A reactive cysteine marks the site on this target, a bacterial methylated-DNA--[protein]-cysteine S-methyltransferase, which repairs DNA by moving a methyl group from a damaged base onto that cysteine. The binder is a helical miniprotein of 71 residues. All structures and outcomes described here are computed predictions, not measurements.

Target sequence: MPYPERPLAAALFDTAIGPCAIAWSAVGVLRFQLPEDGAEATLARITRPYRGEPVAPAEPTFDIGKAIARIQAHLAGDLDDLRWIPLDTTTIPEFHRAVYTVTRAIAPGHTLSYGEVAARVGMPNASQAVGQAMGRNPIPLIIPCHRVLAADHALHGFSAHGGLTTKQRLLEIERTPGFGEPTLF

Starting binder sequence: MSKLDKIYEKLTKQLKKEGLFDLKNEKKMNKKFEEAVKKHGLSKEEVEELIFLIQGELADHLEEKKKRKKR

Predicted starting complex, target first:
């Protein structure tokens, strides 16, 4: 019988793009999960990386309720850069943290290329390593990997798969130039 | 080396060998990518990670080509 998953404080909540899940420690958000095939699959995805001994839930030192509410508002078009939300990055390797710091500074409606992110972390020939960091981003949306693009053109690969469709929807929600029809309200 | 790393390396090497690893060949690259996804039964998470890996590699590859042209 496999070891039980490590219990984490987590919540499932509805958004304009579907059910999302967020997991946190006392000091910050550990993981975020964009929608899967329904709420049950989404919750399962966020708990999967945590194996081992159970850990008692800790009361957060930050307002997780406000974080969830602002994420819901952002996904409904009332945009928030979400940079105020504390993250728990203690399990994230140093290089990935540097990449995520640069990535997190990209405002909604703006993008950087992989090369530009690599240059800003002081490693201009490291776009492949940036791609690895983006692909292994444990906290998508809040660390906005969807705003890092290959040269304006990689979105066609995005649209070929459901996960890519979600990232295109995020760029459209954020009114990013060149993505979707703006909704005037 | 993980299963996904092996798929990524084989696919990018094949695309480079065939001269397809370029934005002008995006439709052909996407077709090869989709064939690999189907062949290996990749999950949504694995597909998303693979896309980021390929896009990062493509960015480095195109920068190397720019440097050669400037010489």
């Amino acid at each position: 019988m496999p070891y039980p998953e490590r219990p984490l404080a987590a919540a499932l909540f509805d958004t304009a793009i579907g059910p999302c899940a967020i997991a946190w420690s006392a000091v910050g958000v550990l993981r975020f999960q964009l929608p899967e095939d329904g709420a049950e699959a989404t919750l399962a995805r966020i708990t999967r990386p945590y194996r081992g001994e159970p850990v008692a839930p800790a009361e957060p030192t930050f307002d997780i309720g406000k974080a969830i509410a602002r994420i819901q508002a952002h996904l409904a078009g009332d945009l928030d850069d979400l940079r105020w939300i504390p993250l728990d990055t203690t399990t994230i390797p140093e290089f990935h943290r540097a990449v995520y710091t640069v990535t997190r500074a990209i405002a909604p409606g703006h993008t950087l290329s992989y090369g530009e992110v690599a240059a800003r972390v002081g490693m201009p020939n490291a776009s492949q390593a940036v791609g690895q960091a983006m692909g292994r981003n444990p906290i998508p949306l809040i660390i906005p990997c969807h705003r890092v693009l290959a040269a304006d053109h990689a979105l066609h690969g995005f649209s070929a798969h459901g996960g890519l469709t979600t990232k295109q929807r995020l760029l459209e929600i954020e009114r990013t130039p060149g993505f979707g029809e703006p909704t005037l309200f | 080396m993980s299963k996904l790393d092996k798929i990524y390396e084989k696919l990018t090497k094949q695309l480079k060998k065939e001269g397809l690893f370029d934005l002008k060949n995006e439709k052909k690259m996407n077709k090869k990518f989709e064939e690999a996804v189907k062949k290996h039964g990749l999950s949504k998470e694995e597909v998303e990670e693979l896309i980021f890996l390929i896009q990062g590699e493509l960015a480095d590859h195109l920068e190397e080509k720019k440097k050669r042209k400037k010489r």

Each variant is made from, and compared with, the best design so far, called the parent. Mutations are always in the binder, which initially meets the target mainly through its third helix.

Applied to the starting design, Phe52Trp with Gly56Ser is predicted to disfavor binding. In the third helix, Phe52 sits among the target's Tyr114, Gly131, Met134, Gly135, Cys145 and Lys167, while Gly56 shares a backbone hydrogen bond with target Gln128. The variant cannot be placed reliably on the target. Both mutations add bulk, so crowding is plausible, but neither can be blamed alone.

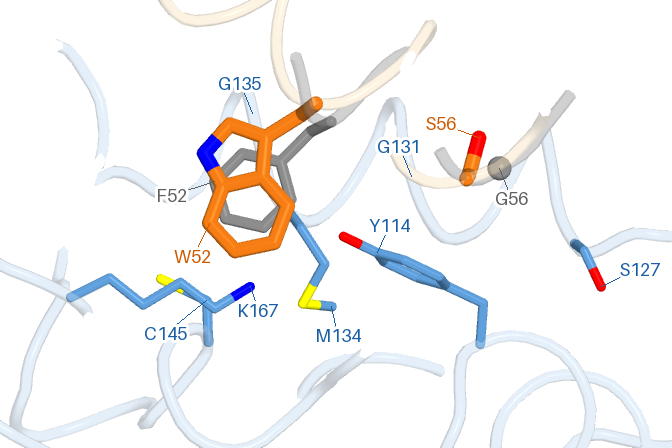
Phe52Trp and Gly56Ser near target Tyr114, Met134 and Cys145, with old side chains in gray, new ones in orange and target residues in blue. Dashes in these pictures mark polar contacts in a single prediction; some don't hold up in repeat predictions, and the text doesn't count them.

The variant carrying Gln55Phe roughly matches the parent in predicted binding. Gln55, also in the third helix, hydrogen bonds to target Tyr114. Phenylalanine gives up that bond but lies against the target's Tyr114, Leu155 and Phe158, so the added nonpolar contact may offset the loss. Glutamine stays.

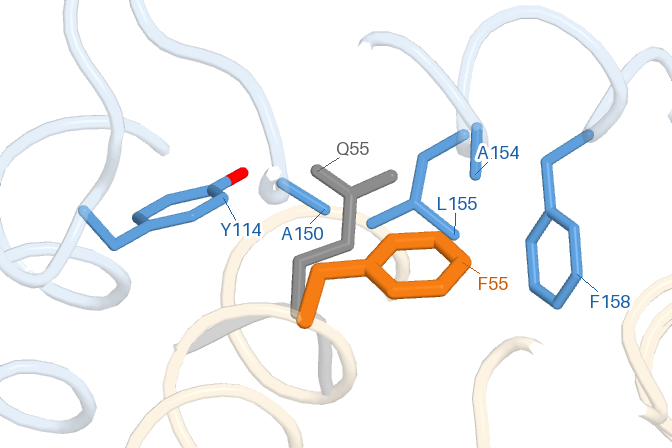
Gln55Phe with target Tyr114, Leu155 and Phe158.

For Asn30His, the prediction is a neutral change. Asn30, in the second helix, only grazes target Gly157. Histidine hydrogen bonds to the backbone of target Gly157 and Phe158 and rests against both, as well as His161. These extra contacts bring no evident benefit, and the mutation is not kept.

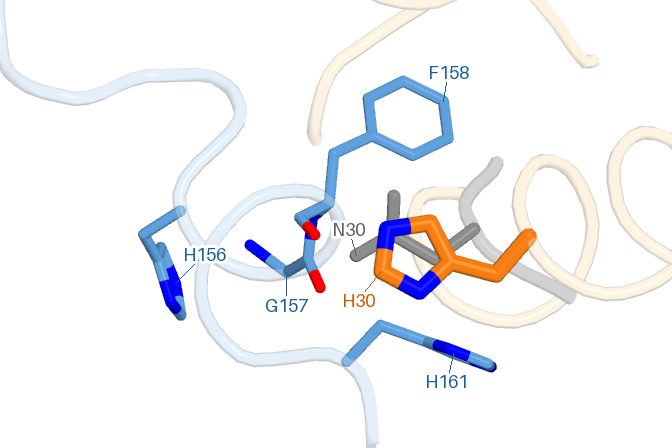
Asn30His with target Gly157, Phe158 and His161.

When modeled, Glu48Phe appears to enhance binding. The glutamate, in the third helix, touches target Gly163, whereas the ring settles among the target's Leu34, Cys145, Thr166 and Lys167. This pocket probably suits a hydrophobic group better than a carboxylate, which is costly to remove from water. Binder Gln55 also gains a hydrogen bond to target Lys167. This variant becomes the parent.

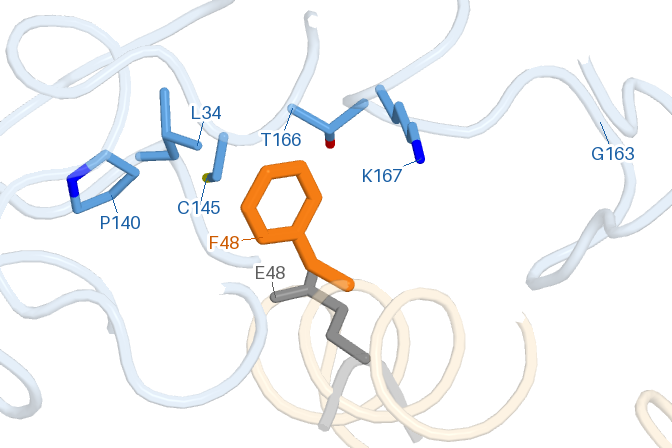
Glu48Phe with target Leu34, Cys145, Thr166 and Lys167.

The mutation Phe52Tyr is classed as reducing predicted affinity. Tyrosine keeps most of the phenylalanine's packing and adds hydrogen bonds to the backbone of target Cys145 and His146, but binder Gln55 loses its bond to target Lys167. The new bonds may not repay the cost of burying a hydroxyl and disturbing a neighbor.

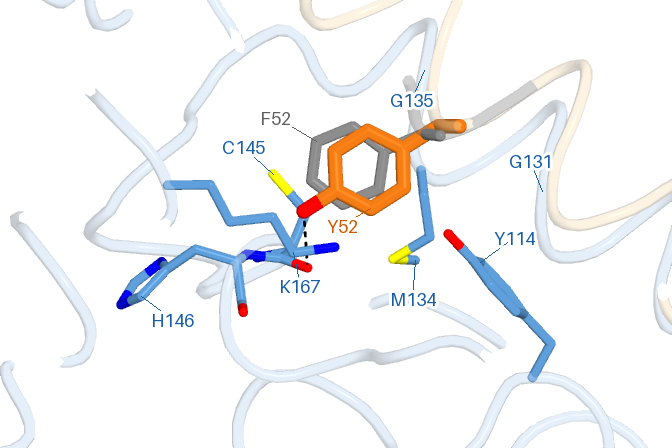
Phe52Tyr with target Met134, Cys145 and His146.

Introduced into the same parent, Gln55Met is expected to disfavor binding. Gln55 now hydrogen bonds to the target's Tyr114 and Lys167 and to its Leu155 backbone. Methionine preserves the packing but makes none of these bonds. Glutamine has more polar partners here than when phenylalanine replaced it, which may explain why a nonpolar substitute now carries a cost.

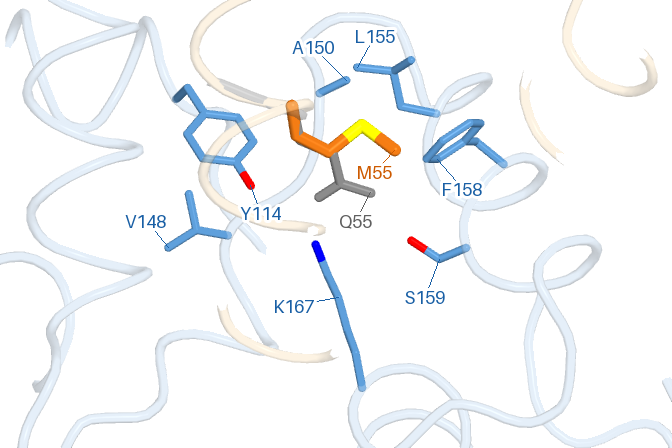
Gln55Met with target Tyr114, Leu155 and Lys167.

The binder carrying Phe52Thr falls far below the parent in predicted binding. Threonine touches target Met134 and hydrogen bonds to the backbone of Gly135, but no longer reaches the target's Tyr114, Cys145, His146 or Lys167. The bond from binder Gln55 to target Lys167 also disappears. The short side chain probably leaves much of the pocket empty, and Phe52 stays.

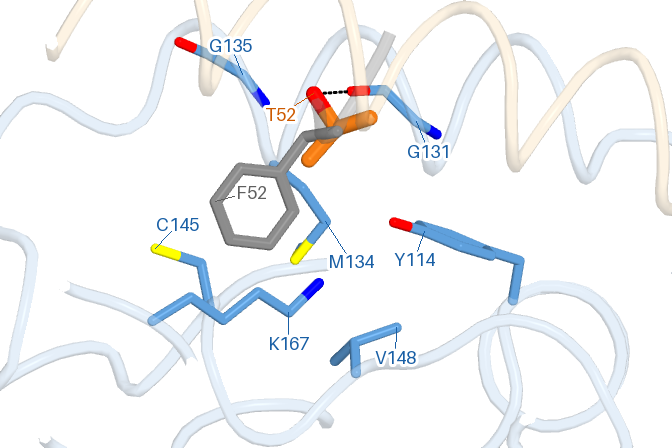
Phe52Thr with target Tyr114, Met134, Gly135 and Cys145.

For Tyr8Gln, the computed result is a large improvement. Tyr8, in the first helix, hydrogen bonds to target Gln128, while glutamine makes no lasting contact with the target. Elsewhere, binder Phe33, Glu34 and Lys44 gain contacts with target Leu155, Phe158 and His161, respectively, and binder Asp60 loses its bonds to the backbone of target Ser127 and Gln128. The local contacts do not explain the gain, though removing the tyrosine may let the binder settle differently. Gln8 joins Phe48 in the new parent.

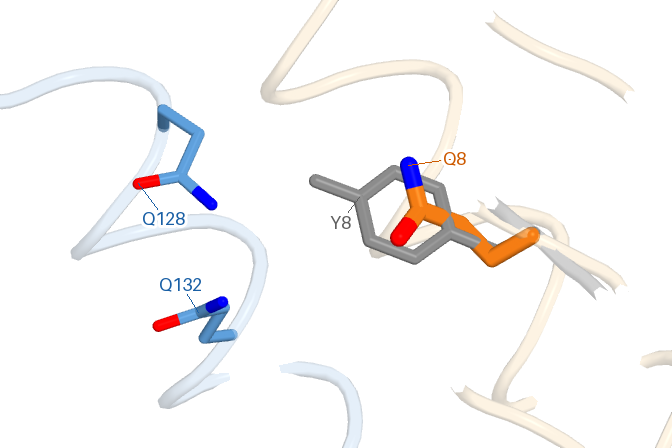
Tyr8Gln with target Gln128 and Gln132.

Modeled together, Ser43His and Gln55Tyr appear to impair binding severely. Ser43, in the loop before the third helix, only brushes the target, but Gln55 in this parent hydrogen bonds to the target's Tyr114, His156 and Lys167 and to its Ala154 backbone. No dependable bound arrangement emerges for the variant. A bulky ring could disrupt that network, although the histidine may also contribute.

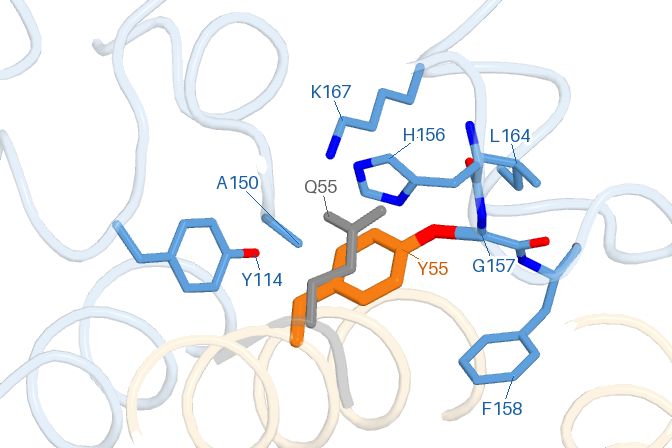
Gln55Tyr with target Tyr114, His156 and Lys167.

The pair Met29Tyr and Leu53Glu is classed as strongly reducing predicted affinity. In the second helix, Met29 lies against target Leu155, whereas tyrosine meets target Phe158, and binder Phe33 loses contact with both. In the third helix, Leu53 rests on target Gln132, which glutamate scarcely reaches. Lost packing in either place could account for the decline.

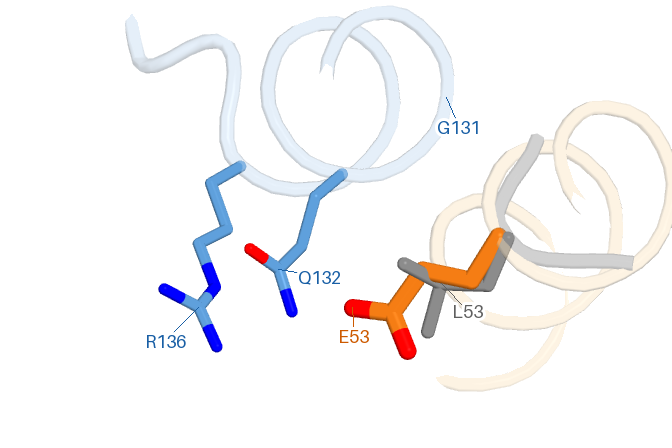
Leu53Glu with target Gly131, Gln132 and Arg136.

Applied to the parent, Lys44Gln with Phe48Asp is predicted to disfavor binding greatly. Lys44, at the start of the third helix, contacts target Glu36 and His161 and bonds to Glu36 through its backbone, while glutamine keeps only a glancing contact with Glu36. Aspartate finds no steady partner where Phe48 fills the target pocket around Leu34, Pro140 and Cys145. This fits a hydrophobic preference at binder position 48, though the two effects cannot be separated.

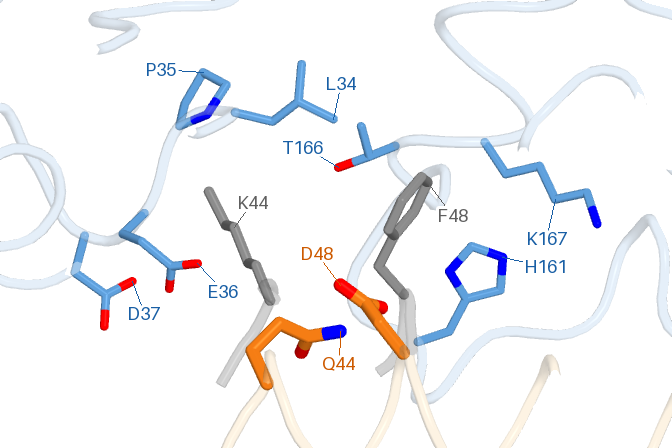
Lys44Gln and Phe48Asp with target Leu34, Glu36, His161 and Lys167.

The variant carrying Lys44Asn underperforms the parent in modeled binding. Asparagine retains the backbone bond to target Glu36 and adds a hydrogen bond to the backbone of target Pro35. However, it does not reach target His161, which also loses its bond to the backbone of binder Leu42. Lysine's length may help it span the two target loops, and it is retained.

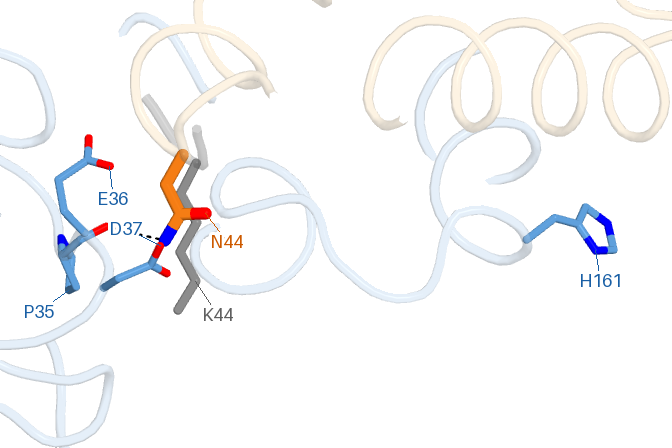
Lys44Asn with target Pro35, Glu36 and His161.

For Asn30Glu with Glu45Ser, the prediction is an improvement. Binder residue 30 lies against target Phe158 both before and after. Glu45, in the third helix, forms a salt bridge with target Arg45 but also sits near the negative charge of target Glu36. Serine hydrogen bonds to that arginine and preserves the bonds to target Gln33 and Glu36. Relief of repulsion is a plausible reason, although binder Glu26 now approaches the like charge of target Asp152, and neither mutation is tested alone. Both are carried forward.

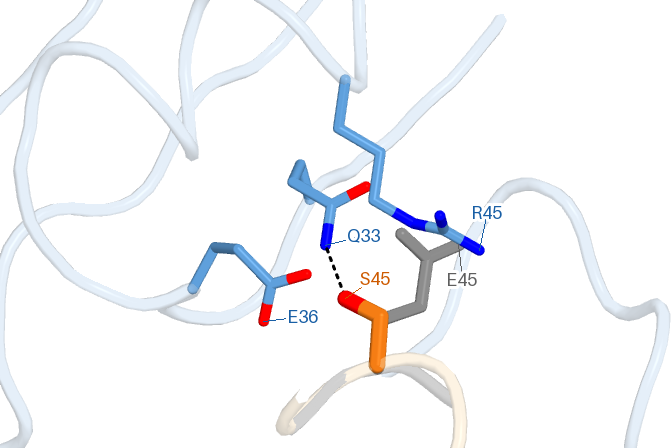
Glu45Ser with target Gln33, Glu36 and Arg45.

In the model, Gln55Glu appears to leave binding about the same. Glutamate keeps the hydrogen bond to target Tyr114 and forms a salt bridge with target Lys167, while the bonds to target His156 and Ala154 lapse. Its similar shape and the new charge pair may make up for those losses. The parent keeps glutamine.

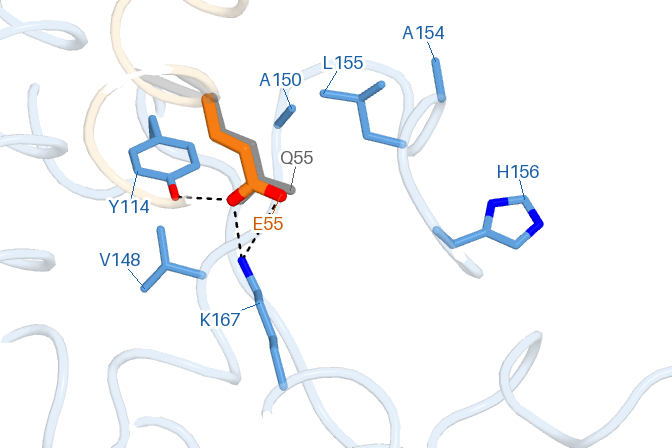
Gln55Glu with target Tyr114, His156 and Lys167.

The mutation Gly56Gln is classed as sharply reducing predicted affinity. Gly56 just skims the target's Tyr114, Ser127, Gln128 and Gly131. Glutamine presses against them, while binder Met29 and Phe33 lose their hold on target Leu155. A side chain here probably wedges the binder out of position, which also fits the earlier variant containing Gly56Ser.

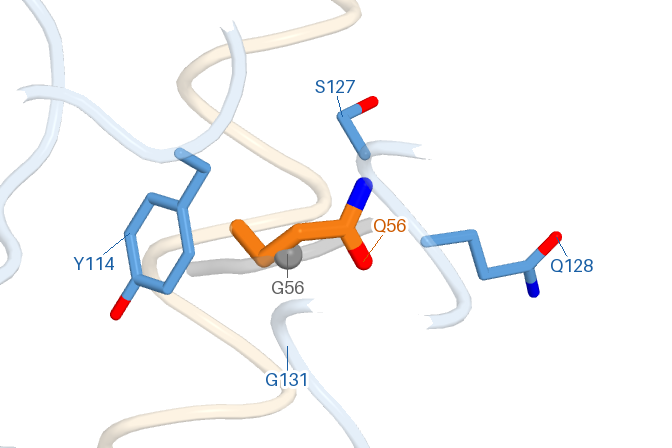
Gly56Gln with target Tyr114, Ser127, Gln128 and Gly131.

The best design overall carries Tyr8Gln, Asn30Glu, Glu45Ser and Glu48Phe. It is predicted to bind far better than the starting design, and its interface is modeled with confidence.

Final binder sequence: MSKLDKIQEKLTKQLKKEGLFDLKNEKKMEKKFEEAVKKHGLSKSEVFELIFLIQGELADHLEEKKKRKKR

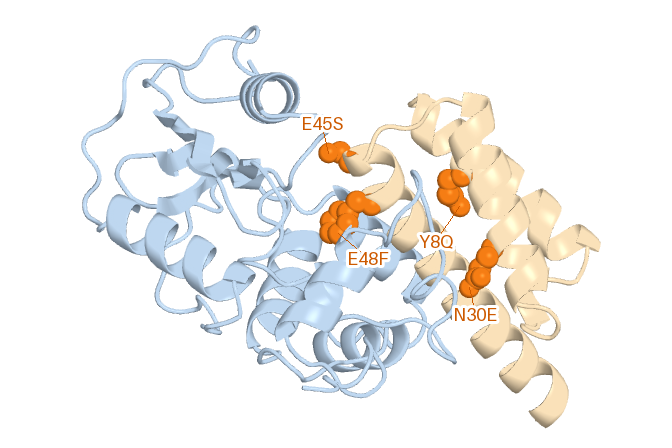
The final complex, with the target in pale blue, the binder in pale orange and the side chains that differ from the start as orange spheres.

Against this target, the predictions favor phenylalanines at binder positions 48 and 52, a helical turn apart, filling the space around target Cys145. Beside them, position 55 suits glutamine or glutamate, either of which can link target Tyr114 and Lys167. At the start of that helix, the preferred arrangement has lysine at 44 and, on the evidence of a paired mutation, a small neutral polar residue at 45 near target Glu36 and Arg45. Nonpolar side chains at binder positions 29, 33 and 53 appear to support the interface at target Leu155, Phe158 and Gln132, and glutamine is strongly favored over tyrosine at binder position 8.

The predictions argue against an acid at binder position 48, a small or hydroxyl-bearing residue at 52, and added bulk in place of the glycine at 56. They also suggest that a new hydrogen bond or contact is worth little if it costs others elsewhere in the interface.